Biochemist: The target is a subtilisin inhibitor domain-containing protein from Pseudonocardiaceae: MFRILAATASMLVAAAVPALAESGPEVRLALSVTYYDNTFAVGSLSCSPIGGQHRNPEGACAELYGASGDIAAADREMTRVCPMHYEPVTVRAVGWYGDGIVDYTRTYGNSCVFANSAGQLWNI

The starting binder is a nanobody, numbered sequentially along its chain: QLQLVESGGGLVQAGGSMRLSCAASGSISGYQMGWHRQAPGKQRELVAAIIEQIALYDDSVKGRFTISRDNTKNTVYLQMNSLKVEDTAVYYCARYDRDSGGQPYWGQGTQVTVSS

Structure prediction before any mutation:
């Protein structure tokens, strides 16, 4: 005689979170990352609405809004020690943030420093 | 399968100008497009890229080169002014598409030779 236990799985249906794209100024950026050996990544970011050729446009927009468009301020504090060799990684962003023009360039000393300090904006 | 065909290369004296074209066999609308170059014995390097109306440039060409696009003609251009001998290279058109495993589609290239 089989006992059938009906387990009702109570699924907590999280309400769908509305799209976050419309919460800040309009952003449109062309992006590039160039490594020491001239290998490269090229991408773009749109905010309001969120989009672009970017691996995580939602995260990048949130980060940029949190820094009020200051790309340098969006870099992370390093928590690890990197080697001191010089094999530069250069990042570029061109476009606008709200009414402001963006023309940003920065060079990181090597890929370790880049991977451990650069903001989500450069995840292209 | 997308094909990119570059044209407009050739021989030019230093200080001169040249315009490259890249004709795509399919739509480029909504895609980021670029120009790269490879000098003899060197690795291929990014020259310029364009998404919508926003262009970015390598520092070595900024102010001298202009990338543009005409989506109705599926064509990308590179206007090269104030040419220098170090601009001598094979120039390649690219369409970037991360959905294809991150590799750009490349053209066959067009030779630009700048003589002193």
């Amino acid at each position: 005689m089989f006992r059938i236990l009906a387990a009702t799985a109570s699924m907590l249906v999280a309400a769908a979170v509305p799209a976050l794209a419309e919460s800040g100024p309009e952003v449109r950026l062309a992006l590039s990352v160039t490594y020491y050996d001239n290998t490269f990544a090229v991408g773009s970011l749109s905010c309001s609405p969120i989009g672009g050729q970017h691996r995580n446009p939602e995260g990048a927009c949130a980060e940029l809004y949190g820094a009020s468009g200051d790309i340098a301020a969006a870099d992370r504090e390093m928590t690890r020690v990197c080697p001191m060799h010089y094999e530069p990684v250069t990042v570029r962003a061109v476009g606008w943030y709200g009414d402001g023009i963006v023309d940003y360039t920065r060079t990181y000393g090597n890929s370790c420093v880049f991977a451990n300090s650069a903001g989500q904006l450069w995840n292209i | 399968q997308l094909q990119l065909v570059e044209s407009g290369g050739g021989l030019v004296q230093a200080g001169g100008s040249m315009r490259l074209s890249c004709a795509a066999s399919g739509s480029i609308s909504g895609y980021q497009m670029g120009w790269h170059r490879q000098a003899p014995g060197k690795q291929r390097e990014l020259v310029a890229a364009i998404i919508e109306q926003i262009a970015l440039y390598d520092d070595s060409v900024k102010g001298r080169f202009t990338i543009s696009r005409d989506n109705t003609k599926n064509t990308v251009y590179l206007q090269m002014n104030s040419l220098k001998v170090e601009d001598t290279a094979v120039y390649y058109c690219a369409r970037y598409d991360r959905d294809s495993g991150g590799q750009p589609y490349w053209g066959q290239g067009t030779q630009v030779t700048v003589s002193s």

Structural biologist: All the structures and binding outcomes we discuss are computed predictions, and none comes from an assay.

Biochemist: How would you characterise the binding outcome of A49→I + I54→V?

Structural biologist: Predicted binding is greatly impaired. In the baseline's CDR2, A49 grazes target V42, while I54 rests against target R28, A30, V94, G95 and W96. The candidate has no reliable pose. Crowding at 49 or reduced packing at 54 could be responsible.

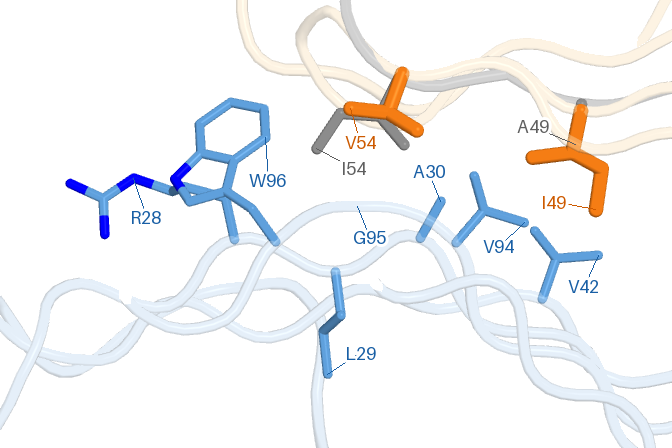
A49→I + I54→V laid onto the earlier pose near target A30, V42 and W96, with old side chains gray, new ones orange and target residues blue. Here and below, any dashes link polar atoms that lie close in one sampled model; only those that persist from model to model count as bonds in the text.

Biochemist: Will the target be bound less tightly after S100→N?

Structural biologist: Yes, less tightly, according to the prediction. S100 in CDR3 has no stable target contact, and the asparagine candidate cannot be placed with confidence, so the contacts offer no explanation.

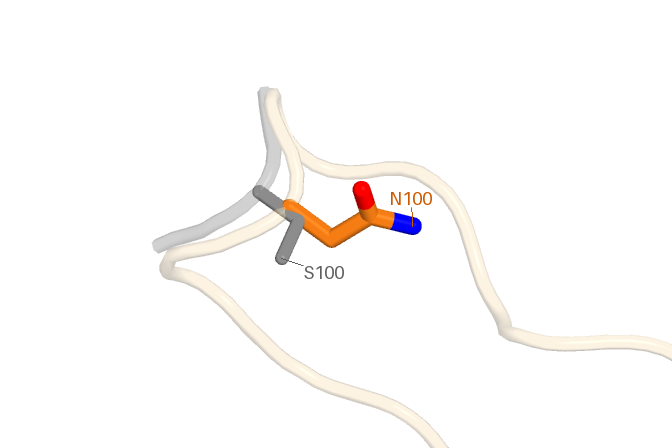
S100→N laid onto the earlier pose, with no target residue close enough to draw.

Biochemist: Is binding increased, decreased or unchanged by Y96→R?

Structural biologist: Sharply decreased, as modelled. Y96 in CDR3 lies against target V42, and with arginine the pose becomes uncertain. A flexible, charged side chain probably suits that nonpolar valine much less than an aromatic ring does.

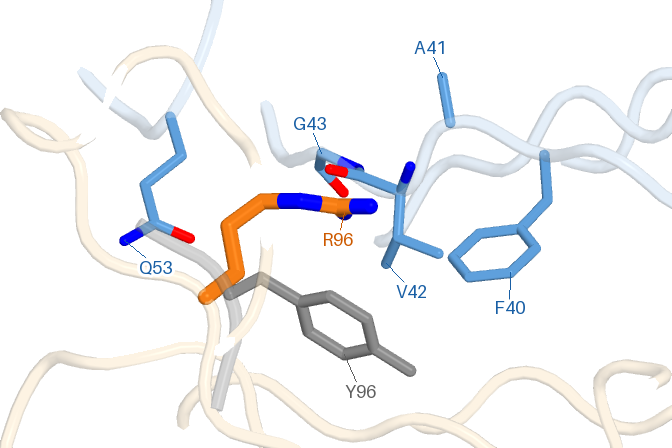
Y96→R laid onto the earlier pose near target F40, V42 and Q53.

Biochemist: Is it fair to say that Q32→I outperforms the baseline?

Structural biologist: No, predicted performance is on par, so glutamine stays. Q32 in CDR1 touches target V42 and G43 and hydrogen-bonds to the G43 backbone. Isoleucine gives up that bond but touches both residues and target Q53, so added packing may offset the loss.

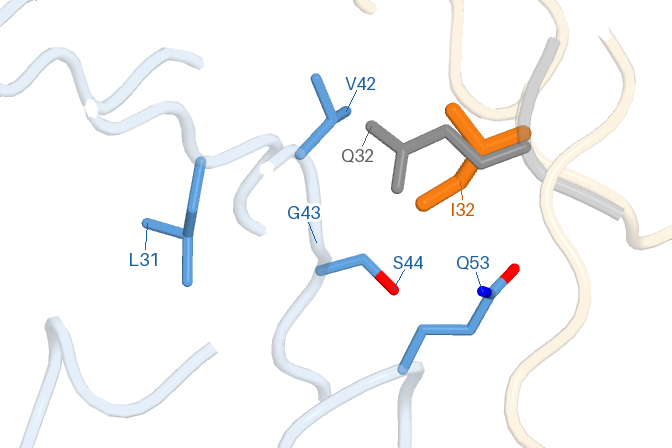
Q32→I beside target V42, G43 and Q53.

Biochemist: How does I54→G + Y96→W affect affinity?

Structural biologist: Computed affinity decreases, and no dependable pose emerges. Glycine removes the side chain covering the patch around target A30 and V94, while tryptophan puts a larger ring where tyrosine meets target V42. Either could be costly.

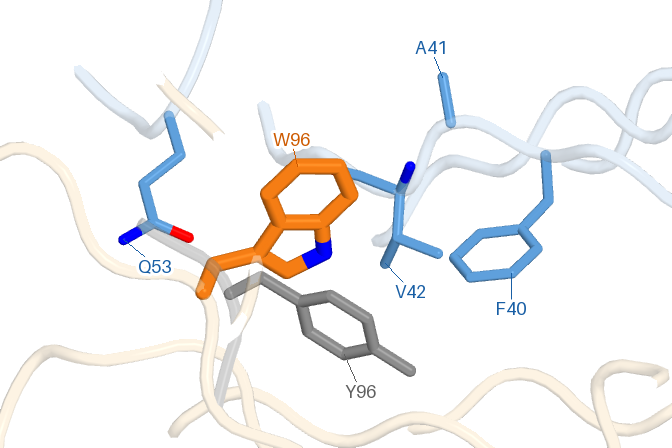
Y96→W laid onto the earlier pose near target F40 and V42.

Biochemist: After R98→H, how well does the nanobody bind?

Structural biologist: Probably better than before, the prediction says, and this becomes the baseline. R98 in CDR3 only skims target G52, Q53 and H54. Histidine sits against target Q53 and hydrogen-bonds to it, perhaps because its compact polar ring suits the amide. Elsewhere, binder I51 gains contact with target V42 and binder E52 bonds to target S44, while binder Q32 releases target G43.

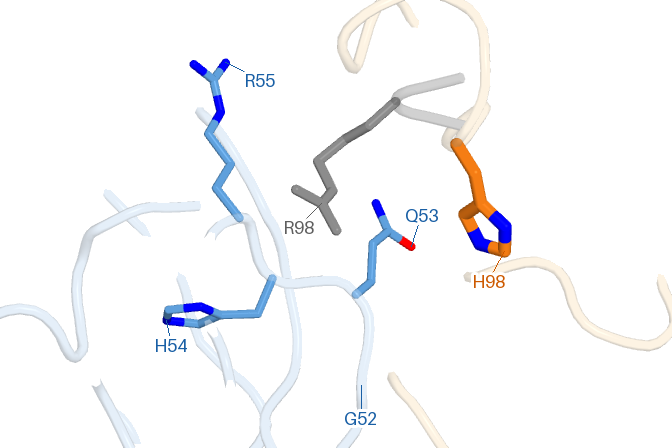
R98→H beside target G52, Q53, H54 and R55.

Biochemist: What is the binding outcome of Y96→L?

Structural biologist: Severely impaired binding is predicted. Binder Y96 now contacts both F40 and V42 on the target, whereas the leucine candidate finds no convincing placement. Hydrophobicity alone seems insufficient here.

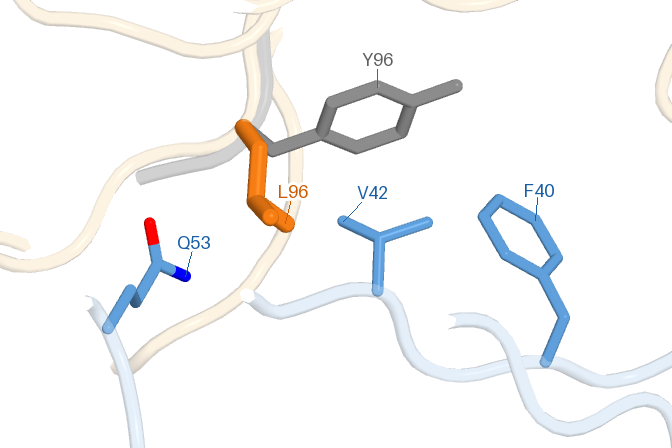
Y96→L laid onto the earlier pose near target F40, V42 and Q53.

Biochemist: Does Y57→E loosen the hold on the target?

Structural biologist: Yes, the expected hold is much looser. Y57 in CDR2 hydrogen-bonds through its backbone to target R92. Glutamate could in principle do the same, but its pose is uncertain, and that bond alone doesn't explain the loss.

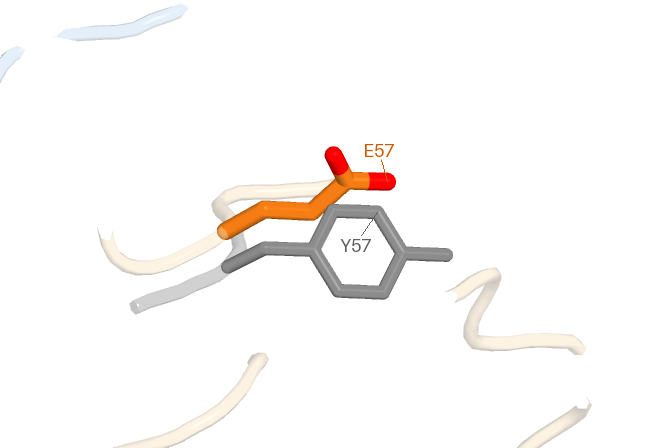
Y57→E, with no target residue near enough to show.

Biochemist: How would you classify the effect of Q32→Y + H98→Y?

Structural biologist: As a large decrease in predicted binding. Binder Q32 brushes target Q53, and binder H98 bonds to it. With two tyrosines there is no trustworthy pose. They may crowd that spot, though their effects can't be separated.

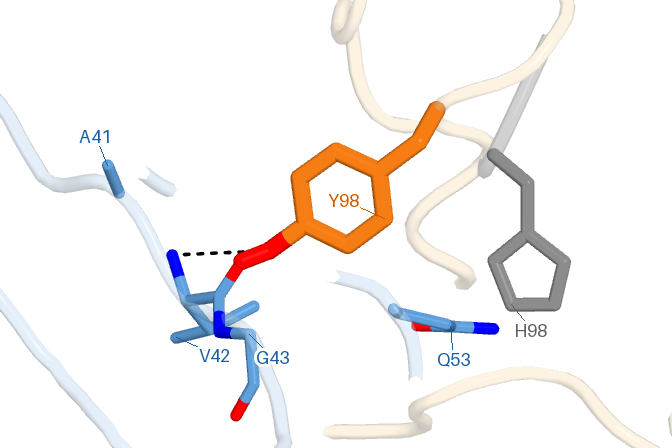
H98→Y near target V42, G43 and Q53.

Biochemist: Does Q32→V + E52→D outperform the baseline?

Structural biologist: No, it is predicted to underperform badly. Valine contacts target G43 and Q53, where glutamine only brushes the latter. In CDR2, aspartate loses glutamate's hydrogen bond to target S44, plausibly because it is shorter. Binder I51 and L56 also lose contacts, despite gains at binder G30 and L46, and neither substitution can be blamed alone.

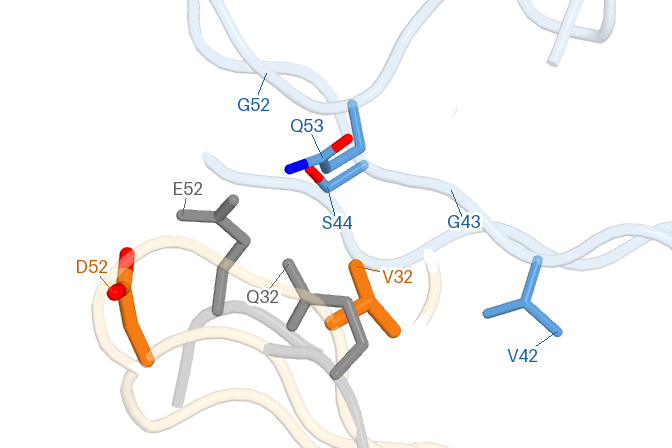
Q32→V + E52→D beside target G43, S44 and Q53.

Biochemist: What does L56→D do to affinity?

Structural biologist: Modelled affinity falls steeply. L56 in CDR2 leans on target A30 and R92, and aspartate leaves the pose unresolved. Even with an arginine nearby, this site seems to need nonpolar bulk, and burying a carboxylate is costly.

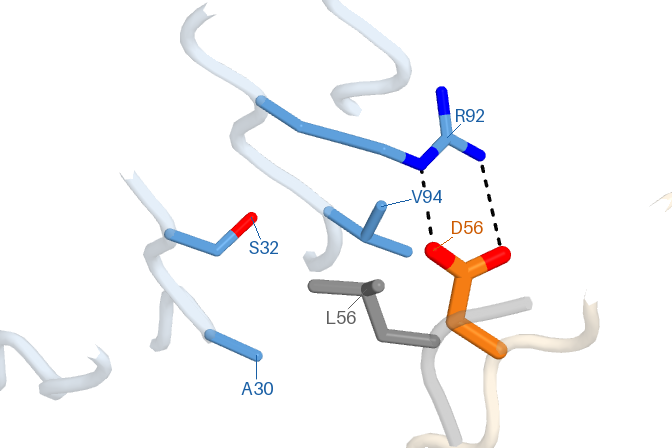
L56→D among target A30, S32, R92 and V94.

Biochemist: How well does it bind after Q32→H + H98→R?

Structural biologist: Probably better, as computed, and both substitutions carry forward. Where glutamine grazes target Q53, H32 hydrogen-bonds to it and also meets target V42. R98 replaces histidine's contacts with a backbone bond to target Q53. Binder D97 adds another, and binder S100 engages target R55. CDR1 and CDR3 may share this surface better, but the credit belongs to the pair.

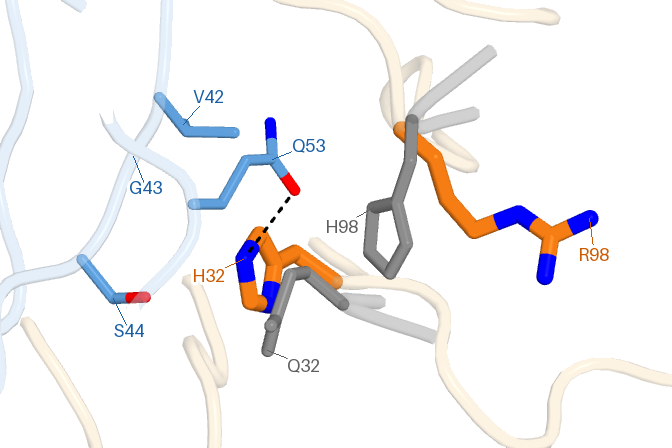
Q32→H + H98→R beside target V42, G43, S44 and Q53.

Biochemist: How would you characterise S100→N on this baseline?

Structural biologist: Predicted binding is essentially unchanged, and serine stays. Binder S100 touches target R55 and I124, with a backbone bond to R55, and asparagine keeps none of that. The backbone bonds from binder D97 and R98 to target Q53 also go, while binder H32 gains packing there. Those CDR3 contacts therefore look dispensable.

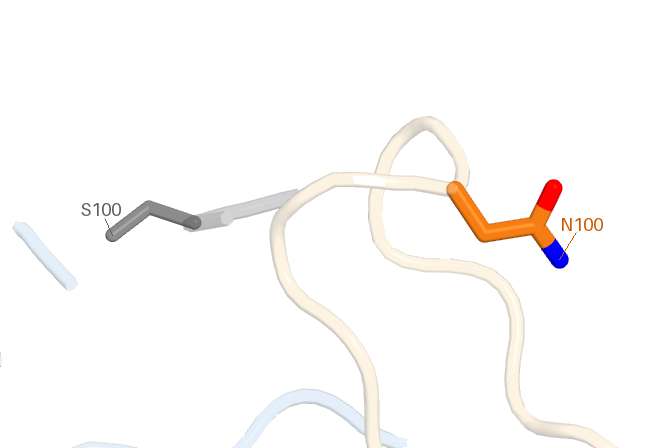
S100→N with the old binder laid onto the new pose and no target residue within drawing range.

Biochemist: Will Y57→N bind the target less tightly?

Structural biologist: Yes, far less tightly in the prediction. Asparagine keeps the backbone bond to target R92, but binder L46 loses target F40, and binder S100 loses its bond to target R55 and its contact with I124. Tyrosine may support the binder's shape, which would also fit the glutamate result.

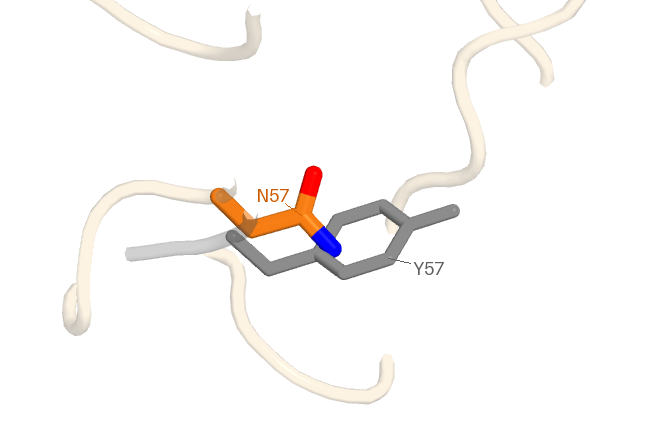
Y57→N, with no target residue close enough to appear.

Biochemist: Does I51→T increase binding, decrease it or leave it unchanged?

Structural biologist: It greatly increases predicted binding and joins the baseline. I51 in CDR2 touches target A30, V42 and S44, while threonine touches only A30. Binder H32 now settles against target G43 and S44, moving its hydrogen bond from target Q53 to S44, and binder E52 loses its own bond to that serine. My inference is that the smaller, more polar side chain eases crowding against this strand.

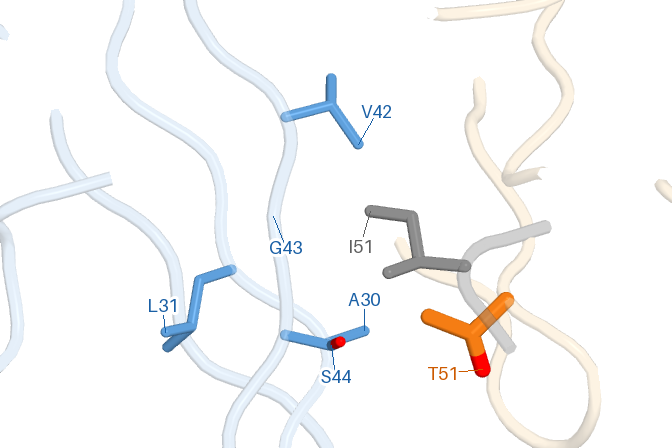
I51→T beside target A30, V42, G43 and S44.

Biochemist: Would you say T51→I + Q53→W beats the baseline?

Structural biologist: No, its computed binding falls far short, with no reliable pose. Binder T51 contacts target A30, and the binder's own Q53, in CDR2, skims target R28 and W96. Restoring isoleucine could account for the drop, so tryptophan's effect is unknown.

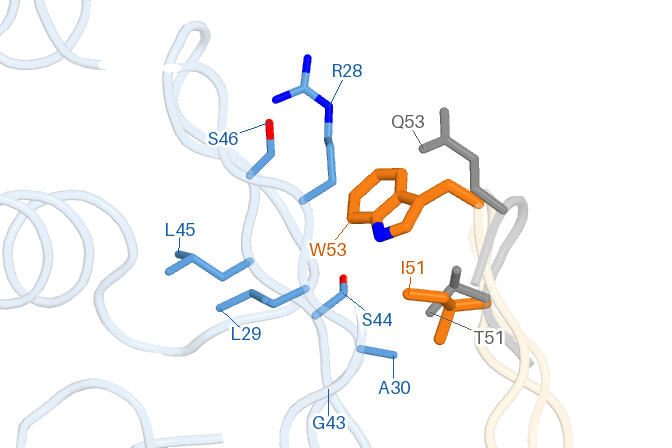
Binder T51→I + Q53→W near target R28, A30 and S44.

Biochemist: How do you evaluate affinity after I54→V + Y57→W?

Structural biologist: Predicted affinity drops substantially. Valine keeps target R28, A30 and W96 but loses L29, V94 and G95. Tryptophan preserves the backbone bond to target R92, while binder H32 switches its bond from target S44 back to Q53. Thinner packing and the missing tyrosine are both plausible causes.

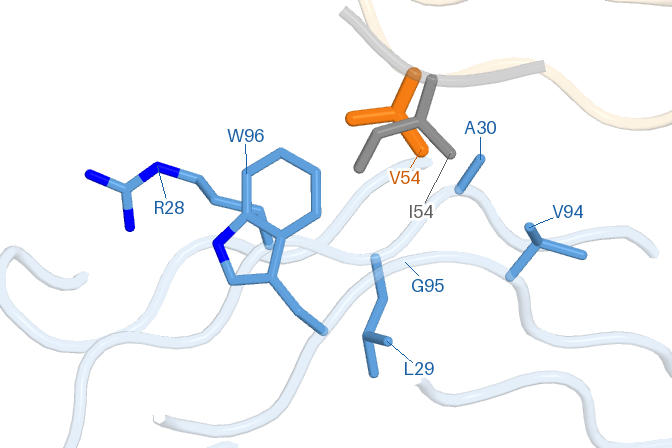
I54→V against target R28, A30, V94 and W96.

Biochemist: And how well does this baseline bind after Y96→L?

Structural biologist: Probably less well, as modelled, though the penalty is milder than earlier. Leucine touches target F40 and V42 just as tyrosine does. Binder L56 gains target R92, and binder I54 loses target G95. Tyrosine's broad, flat ring may simply cover the same partners better.

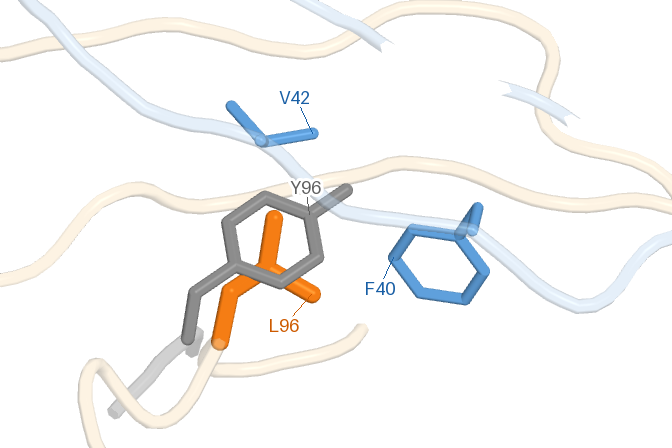
Y96→L against target F40 and V42.

Biochemist: What is the binding outcome of H32→I?

Structural biologist: Expected binding is about the same, so histidine stays. Isoleucine retains target V42, G43 and Q53 but loses the packing and hydrogen bond with S44, while binder D97 regains a backbone bond to target Q53. The bond to the serine appears to be optional.

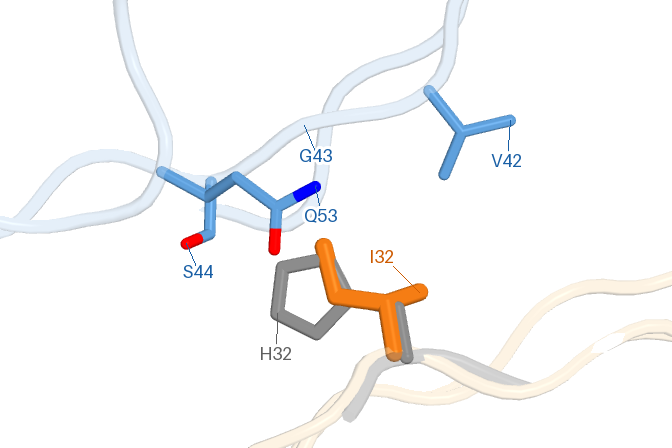
H32→I beside target V42, G43, S44 and Q53.

Biochemist: Which candidate ranks best overall?

Structural biologist: The one carrying Q32→H + I51→T, with position 98 back at its original arginine. It has a confidently modelled interface and is predicted to bind far better than the start: QLQLVESGGGLVQAGGSMRLSCAASGSISGYHMGWHRQAPGKQRELVAAITEQIALYDDSVKGRFTISRDNTKNTVYLQMNSLKVEDTAVYYCARYDRDSGGQPYWGQGTQVTVSS

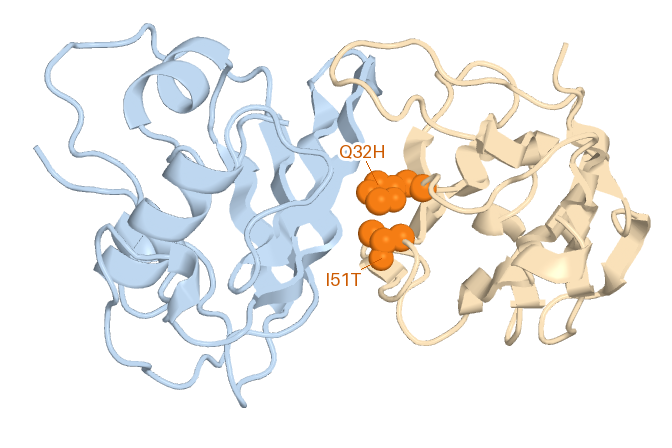
The whole final complex, with the target pale blue, the binder pale orange, and binder H32 and T51 as orange spheres.

Biochemist: What does this target want from a binder?

Structural biologist: The predictions favor nonpolar cover for two patches on its strands. Binder I54 and L56 cover the area around target A30 and V94, while binder Y96 spans target F40 and V42, with framework H36 and W106 also meeting F40. Binder D58 and D59 form salt bridges to target R92, and binder K62 to target D103, though no candidate tests them.

They also favor small, polar threonine over isoleucine at binder position 51, tyrosine at 57, and histidine or isoleucine at 32. They disfavor arginine or leucine at 96, aspartate at 56, and glutamate or asparagine at 57. Shortening 52 or 54 and putting tyrosines at 32 and 98 look risky too, although that evidence comes only from paired substitutions.